# Varying a helical minibinder against an ABM domain-containing protein

The site on this ABM domain-containing protein poses a mixed chemical problem. Its largely helical surface sets acidic and polar side chains beside hydrophobic ones, so a binder has to cover nonpolar surface while leaving charged groups either paired or in water.

Target sequence: MTKTLYAEFTVKPGSEARVAEMMRELTEQVRREPGNQLFLPYTRESNPREYFVFEVYRDEAAFQEHITADYGARFNGELADHIEEDGSVLTWLQPVH

Starting 75-residue minibinder: SAEERALKNIARLAQRARQGSGKAANHVRFIIKNLGDNPDPDIQRGVQLLREALAEYERRMRRAAGISGSSAANQ

Backbone model:
């Protein structure tokens, strides 16, 4: 079953450029994953420090490979210093149809 | 398989956290937070390995800071 989610976090003032660079690098790596079907980072127009990342993975195992990948560990390890939350906040979605 | 790769990644992450990597420990906490209640047995097995690694990381960090709690100066 396809796994669909979005990730949210709020970047601290002063960390905007660094997190944008980190996200660009992460996006390149995630999109190479055989099981990643979609990885779309956005910020809110009302507040460009508020990130929303829409993600789709082929199945549960594909998501497990994604969340455990070394480049993800590096990203999340550094991200903790640059955001208001304790880490990215994930919300799982299901299709209406 | 993707499952085999995920378990291998988990083992490597756990080892890095046991060895004192703060970035690895941060990522372990993230995985536990988001997968700790997932009912899939394979996920639970991986999460257990990560919980054990985090406990070891925290013991290592306490030793490095000199906060043993069992000092002989304790009475």
């Amino acid at each position: 079953m396809t796994k669909t989610l979005y990730a949210e976090f709020t970047v601290k003032p002063g960390s905007e450029a660094r997190v944008a660079e980190m996200m660009r690098e992460l996006t390149e790596q995630v999109r190479r994953e055989p099981g990643n079907q979609l990885f779309l980072p956005y910020t809110r127009e009302s507040n460009p420090r508020e990130y929303f990342v829409f993600e789709v993975y082929r199945d549960e195992a594909a998501f497990q490979e994604h969340i455990t990948a070394d480049y993800g560990a590096r990203f999340n390890g550094e991200l903790a210093d640059h955001i208001e939350e304790d880490g990215s906040v994930l919300t799982w979605l299901q299709p209406v149809h | 398989s993707a499952e085999e790769r995920a378990l291998k990644n988990i083992a490597r992450l756990a080892q890095r956290a046991r060895q004192g990597s703060g970035k690895a420990a941060n990522h372990v906490r993230f995985i536990i937070k988001n997968l700790g209640d997932n009912p899939d047995p394979d996920i639970q097995r991986g999460v257990q390995l990560l919980r054990e690694a985090l406990a070891e990381y925290e013991r290592r960090m306490r030793r490095a800071a000199g906060i043993s709690g069992s000092s002989a100066a304790n009475q």

All structures and effects described here were computed rather than measured, with each outcome drawn from a comparison of modelled interfaces. Each design was made from, and compared with, the best one so far, called the baseline. Mutations always refer to the binder.

## Design 1: F30V

F30, on the binder's second helix, lay against target residues I67, N76, S88 and L90. Replacing it with valine was predicted to weaken binding. The variant could not be placed reliably on the target, but valine is probably too short to span this patch between helix and strand.

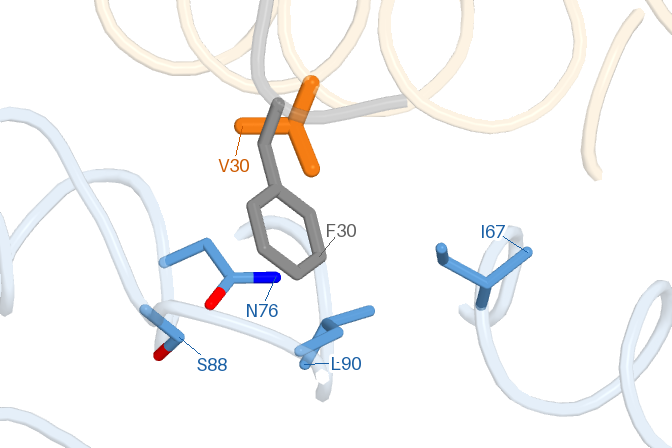
F30V is shown with target I67, N76, S88 and L90, with the old side chain in gray, the new one in orange and target residues in blue. In every panel, a dashed line is a polar contact in that particular model; the text counts only contacts that most of the models share.

## Design 2: R12H and I31T

R12, on the first helix, formed a salt bridge with target D70, while I31, on the second, rested on target I67 and T68. Predicted affinity was lower with the two mutations, and the binding geometry was uncertain. Histidine is mostly uncharged and threonine is more polar than isoleucine, so either could have been responsible.

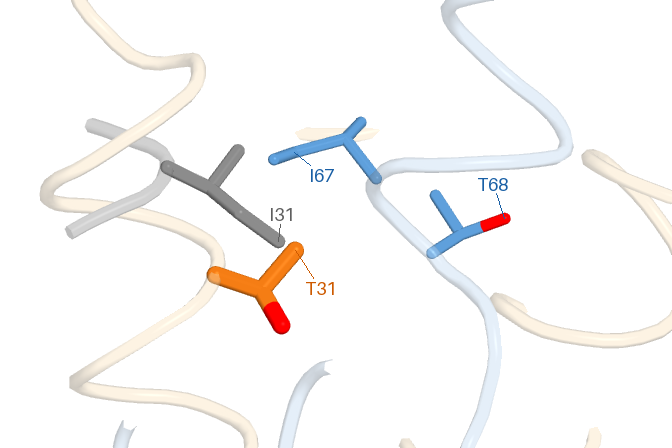
I31T is shown with target I67 and T68.

## Design 3: R5F

R5, early in the first helix, lay along target E65 and paired with its charge. Phenylalanine here was predicted to weaken binding greatly. No dependable complex emerged, but the likely cost was the salt bridge, which an aromatic ring cannot form.

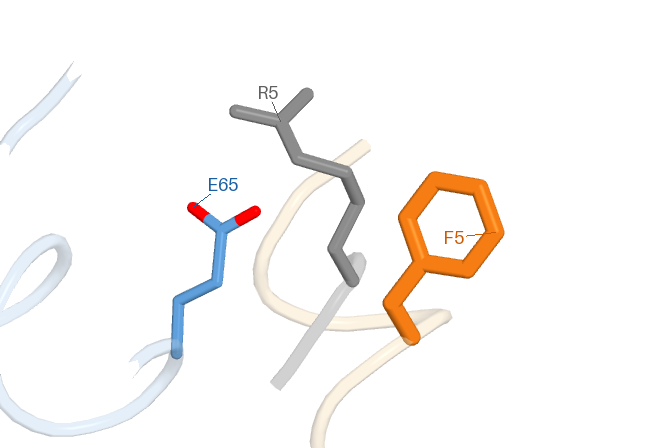
R5F is shown beside target E65.

## Design 4: E3F and F30Y

Binder E3 only grazed target A61, whereas F30 covered the patch around target I67 and L90. Together these mutations lowered predicted affinity and left the new contacts unresolved. Tyrosine's hydroxyl may have been awkward to bury, though its effect cannot be separated from that of E3F.

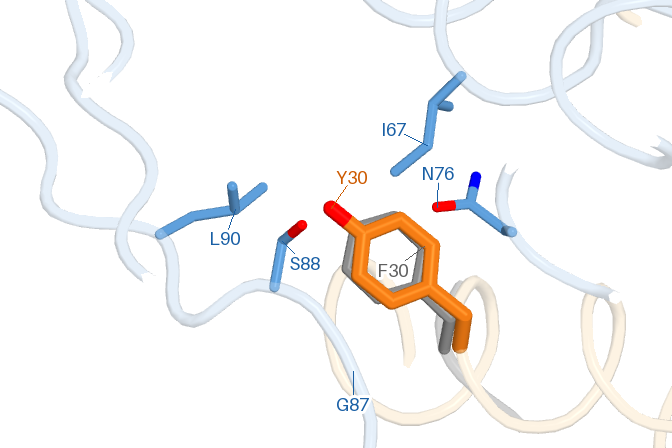
F30Y is shown with target I67, N76, G87, S88 and L90.

## Design 5: I31F

Phenylalanine replaced the isoleucine that touched target I67 and T68. Binding was predicted to weaken. The model settled on no clear arrangement, although a rigid ring may simply be too bulky this close to the target helix.

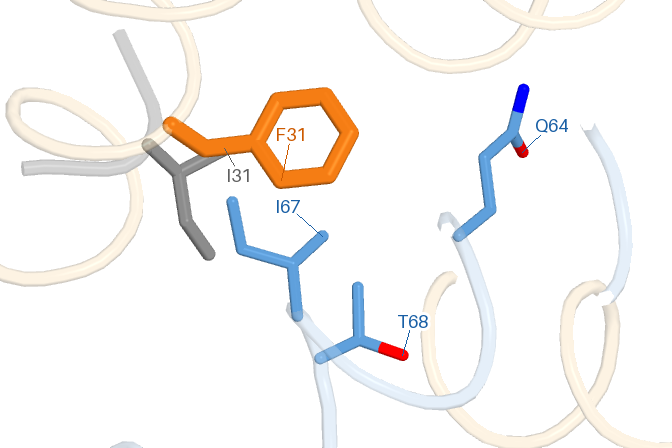
I31F is shown with target Q64, I67 and T68.

## Design 6: R5Y

The arginine that paired with target E65 became tyrosine. Predicted affinity was far lower, with no trustworthy placement of the binder. Tyrosine can donate a hydrogen bond, yet it fared much like phenylalanine, suggesting that the positive charge was what mattered.

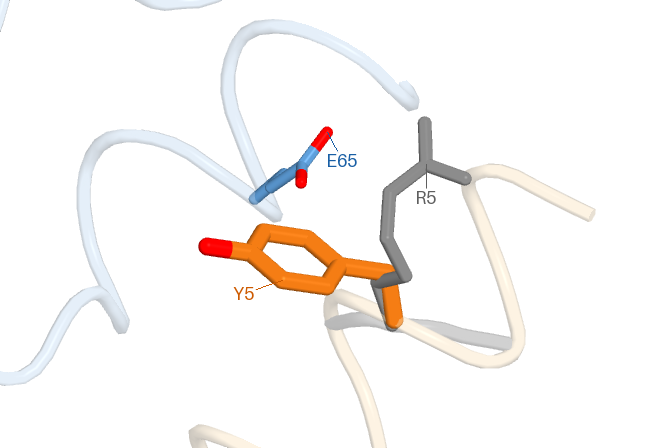
R5Y is shown near target E65, with the variant laid onto the baseline's pose.

## Design 7: I10K and N26S

I10, on the first helix, touched target T68, and N26, on the second, hydrogen-bonded to the backbone of target G77. The pair was predicted to weaken binding sharply, and its contacts could not be assigned. Lysine may have put a charge into a packed spot, serine may have fallen short of the backbone, or both.

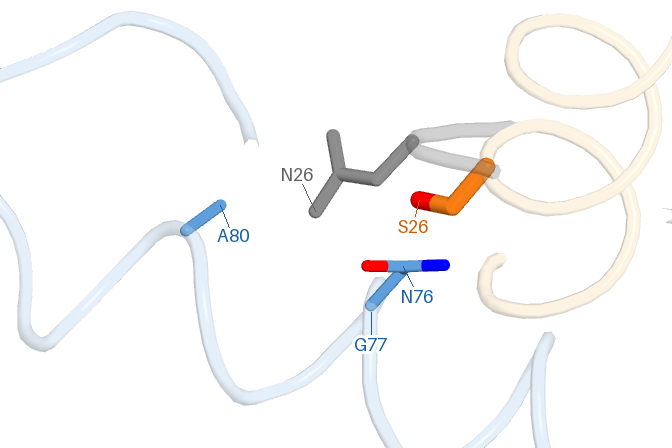
N26S is overlaid on the baseline's pose, with target N76, G77 and A80.

## Design 8: F30S

Serine took the place of the ring that met target I67, N76, S88 and L90. Predicted affinity fell steeply. Although no reliable structure resulted, a larger loss than with valine fits a need for hydrophobic bulk at this position.

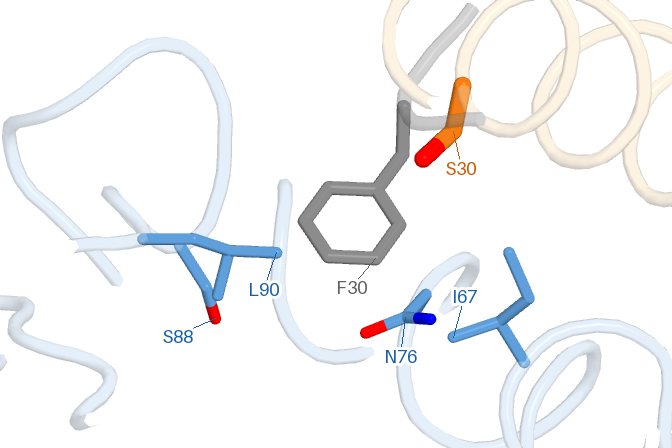
F30S is shown with target I67, N76, S88 and L90.

## Design 9: I31L

I31, in contact with target I67 and T68, was exchanged for its isomer leucine. This was predicted to strengthen binding, and the design replaced the starting sequence as the baseline.

L31 touched the same target residues, so the contacts alone do not explain the gain. Leucine branches farther from the backbone and favors helices, which may have improved the fit without threonine's polarity or phenylalanine's bulk.

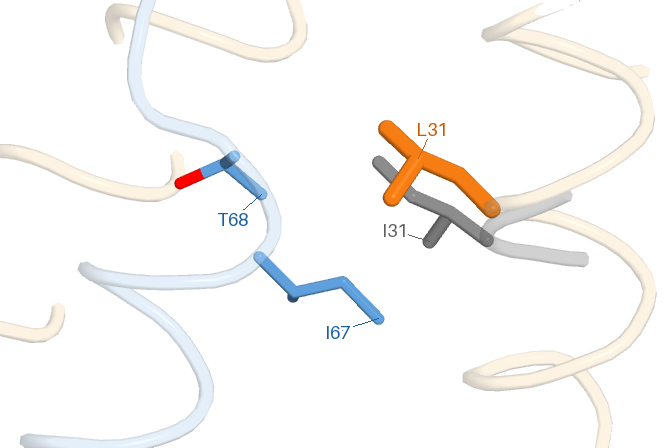
I31L is shown with target I67 and T68.

## Design 10: N34D

N34, a helical turn beyond F30, leaned on target L90. With aspartate there, predicted affinity was much lower. The bound arrangement was uncertain, but the two side chains are similar in shape, which points to charge: a carboxylate probably sat poorly against leucine on an already acidic surface.

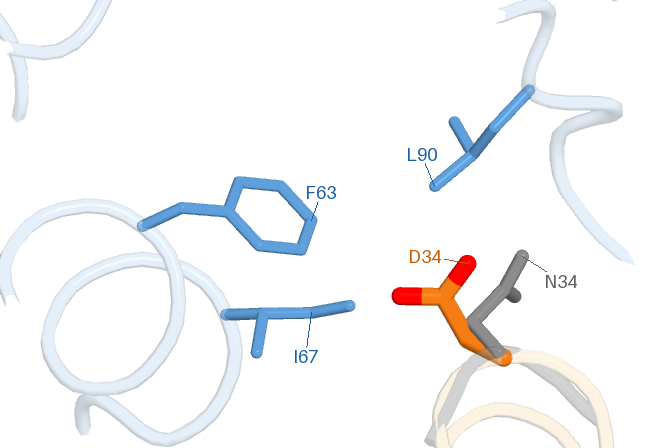
N34D is overlaid on the baseline's pose, with target F63, I67 and L90.

## Design 11: H27A

H27, on the second helix, hydrogen-bonded to the backbone of target I67 and touched target A73 and N76. Trimming it to alanine was predicted to strengthen binding greatly, and H27A joined I31L in the baseline.

A27 kept only the contact with A73, which binder L13 now also reached. The smaller side chain plausibly let the helices settle more snugly. A hydrogen bond in a model does not always repay the cost of burying a bulky polar group.

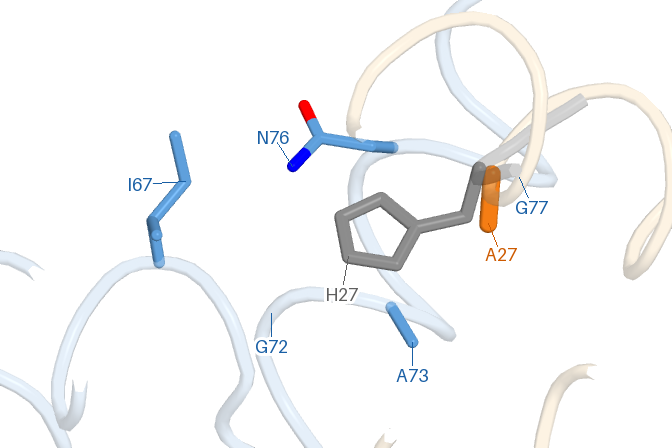
H27A is shown with target I67, G72, A73, N76 and G77.

## Design 12: N9M and F30S

Binder N9 lay against target T68 and hydrogen-bonded to its backbone, while F30 still covered target I67, N76, S88 and L90. Predicted affinity dropped far below the baseline, and no convincing complex formed in the model. F30S alone had been very costly earlier and could account for this, leaving the effect of N9M unknown.

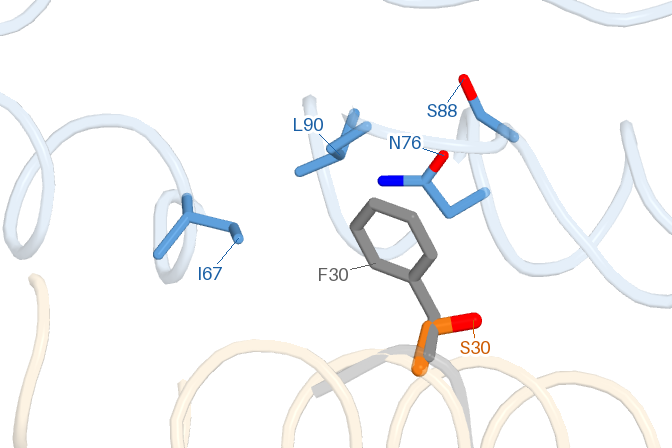
F30S is overlaid on the baseline's pose, with target I67, N76, S88 and L90.

## Design 13: A2W and R12N

A2, near the binder's N-terminus, touched target A61 and E65, and R12 paired with target D70. The combination was predicted to weaken binding. W2 lay against target A61 and Q64, while N12 made no lasting contact. Losing the salt bridge is a plausible cause, but the tryptophan may have contributed.

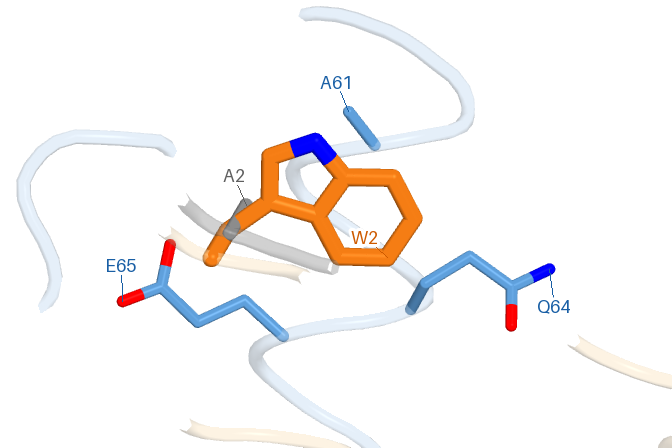
A2W is shown with target A61, Q64 and E65.

## Design 14: L31P

Proline replaced L31, which in this baseline rested on target I67. The result was a far lower predicted affinity.

P31 only brushed target I67 and T68. Binder K23 and N26 lost their packing against target G77, and the hydrogen bond from N9 moved from the backbone of target T68 to that of E65. Binder A6 also met E65, and R5 approached the like charge of target R58. Proline probably distorted the second helix and shifted the whole interface.

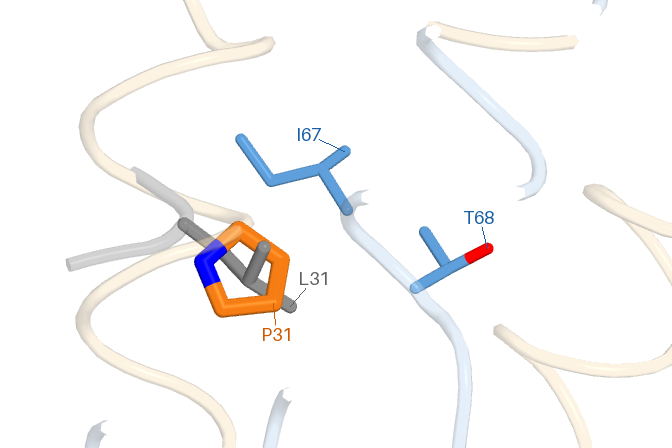
L31P is shown with target I67 and T68.

## Design 15: A2E

The alanine beside target A61 and E65 became glutamate. Predicted affinity was essentially unchanged, and the mutation was not kept. E2 retained those contacts and added a salt bridge to target R58, along with packing and a backbone hydrogen bond at target A62. It also sat near the target's acidic D59 and E65, so repulsion may have cancelled the gains.

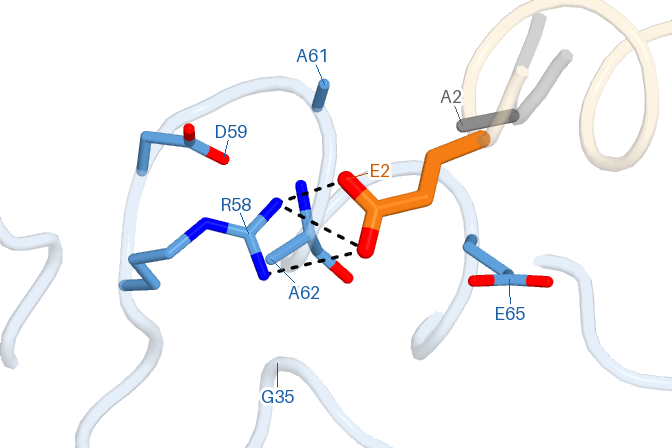
A2E is shown with target G35, R58, D59, A61, A62 and E65.

## Design 16: E3K and A6K

On the first helix, E3 made glancing contact with target A61, and A6 sat against target T68. Changing both to lysine was predicted to strengthen binding, and both were carried forward.

K6 lay along target Q64 and hydrogen-bonded to it, K3 found no stable partner, and binder N9 lost its packing against T68. The new bond may have helped, as may the more positive charge facing an acidic target, but neither mutation was tested alone.

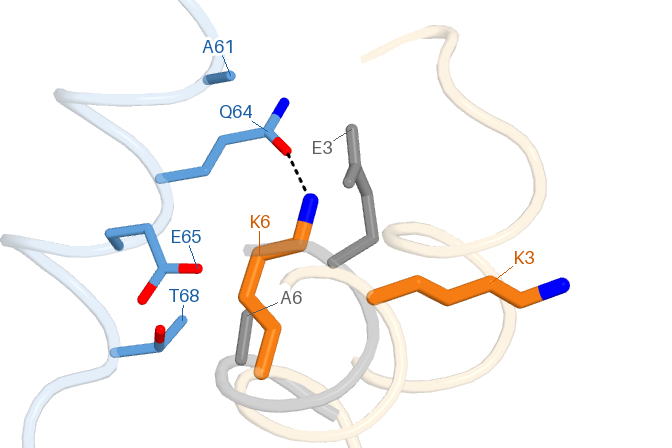
A6K and E3K are shown with target A61, Q64, E65 and T68.

## The resulting binder

The best design in the series carried E3K, A6K, H27A and I31L. Its predicted affinity was far higher than that of the starting design, and its interface was modelled with confidence.

Final sequence: SAKERKLKNIARLAQRARQGSGKAANAVRFLIKNLGDNPDPDIQRGVQLLREALAEYERRMRRAAGISGSSAANQ

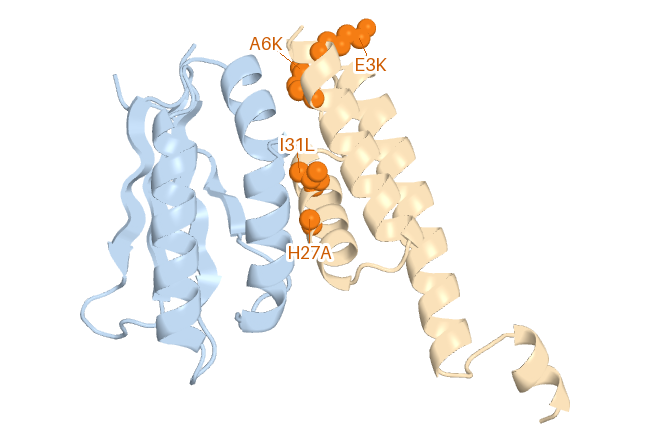
The whole final complex is shown with the target in pale blue, the binder in pale orange and side chains that differ from the start as orange spheres.

## What this target wants from a binder

The predictions favor a hydrophobic center on the binder's second helix: phenylalanine at position 30 across target I67 and L90, leucine at 31 against I67, and a small alanine at 27 facing A73. At position 34, beside target L90, they prefer neutral asparagine to aspartate.

On the first helix they favor positive side chains, most clearly arginine at position 5 for target E65. R12 opposite target D70 and K6 against target Q64 fit this pattern, although both were varied only alongside other mutations. The same caution applies to binder I10 on target T68, and to the hydrogen bonds from N9 and N26 to the target's backbone.

The predictions argue against aromatic residues at position 5, small side chains at 30, phenylalanine or proline at 31, histidine at 27 and a negative charge at 34.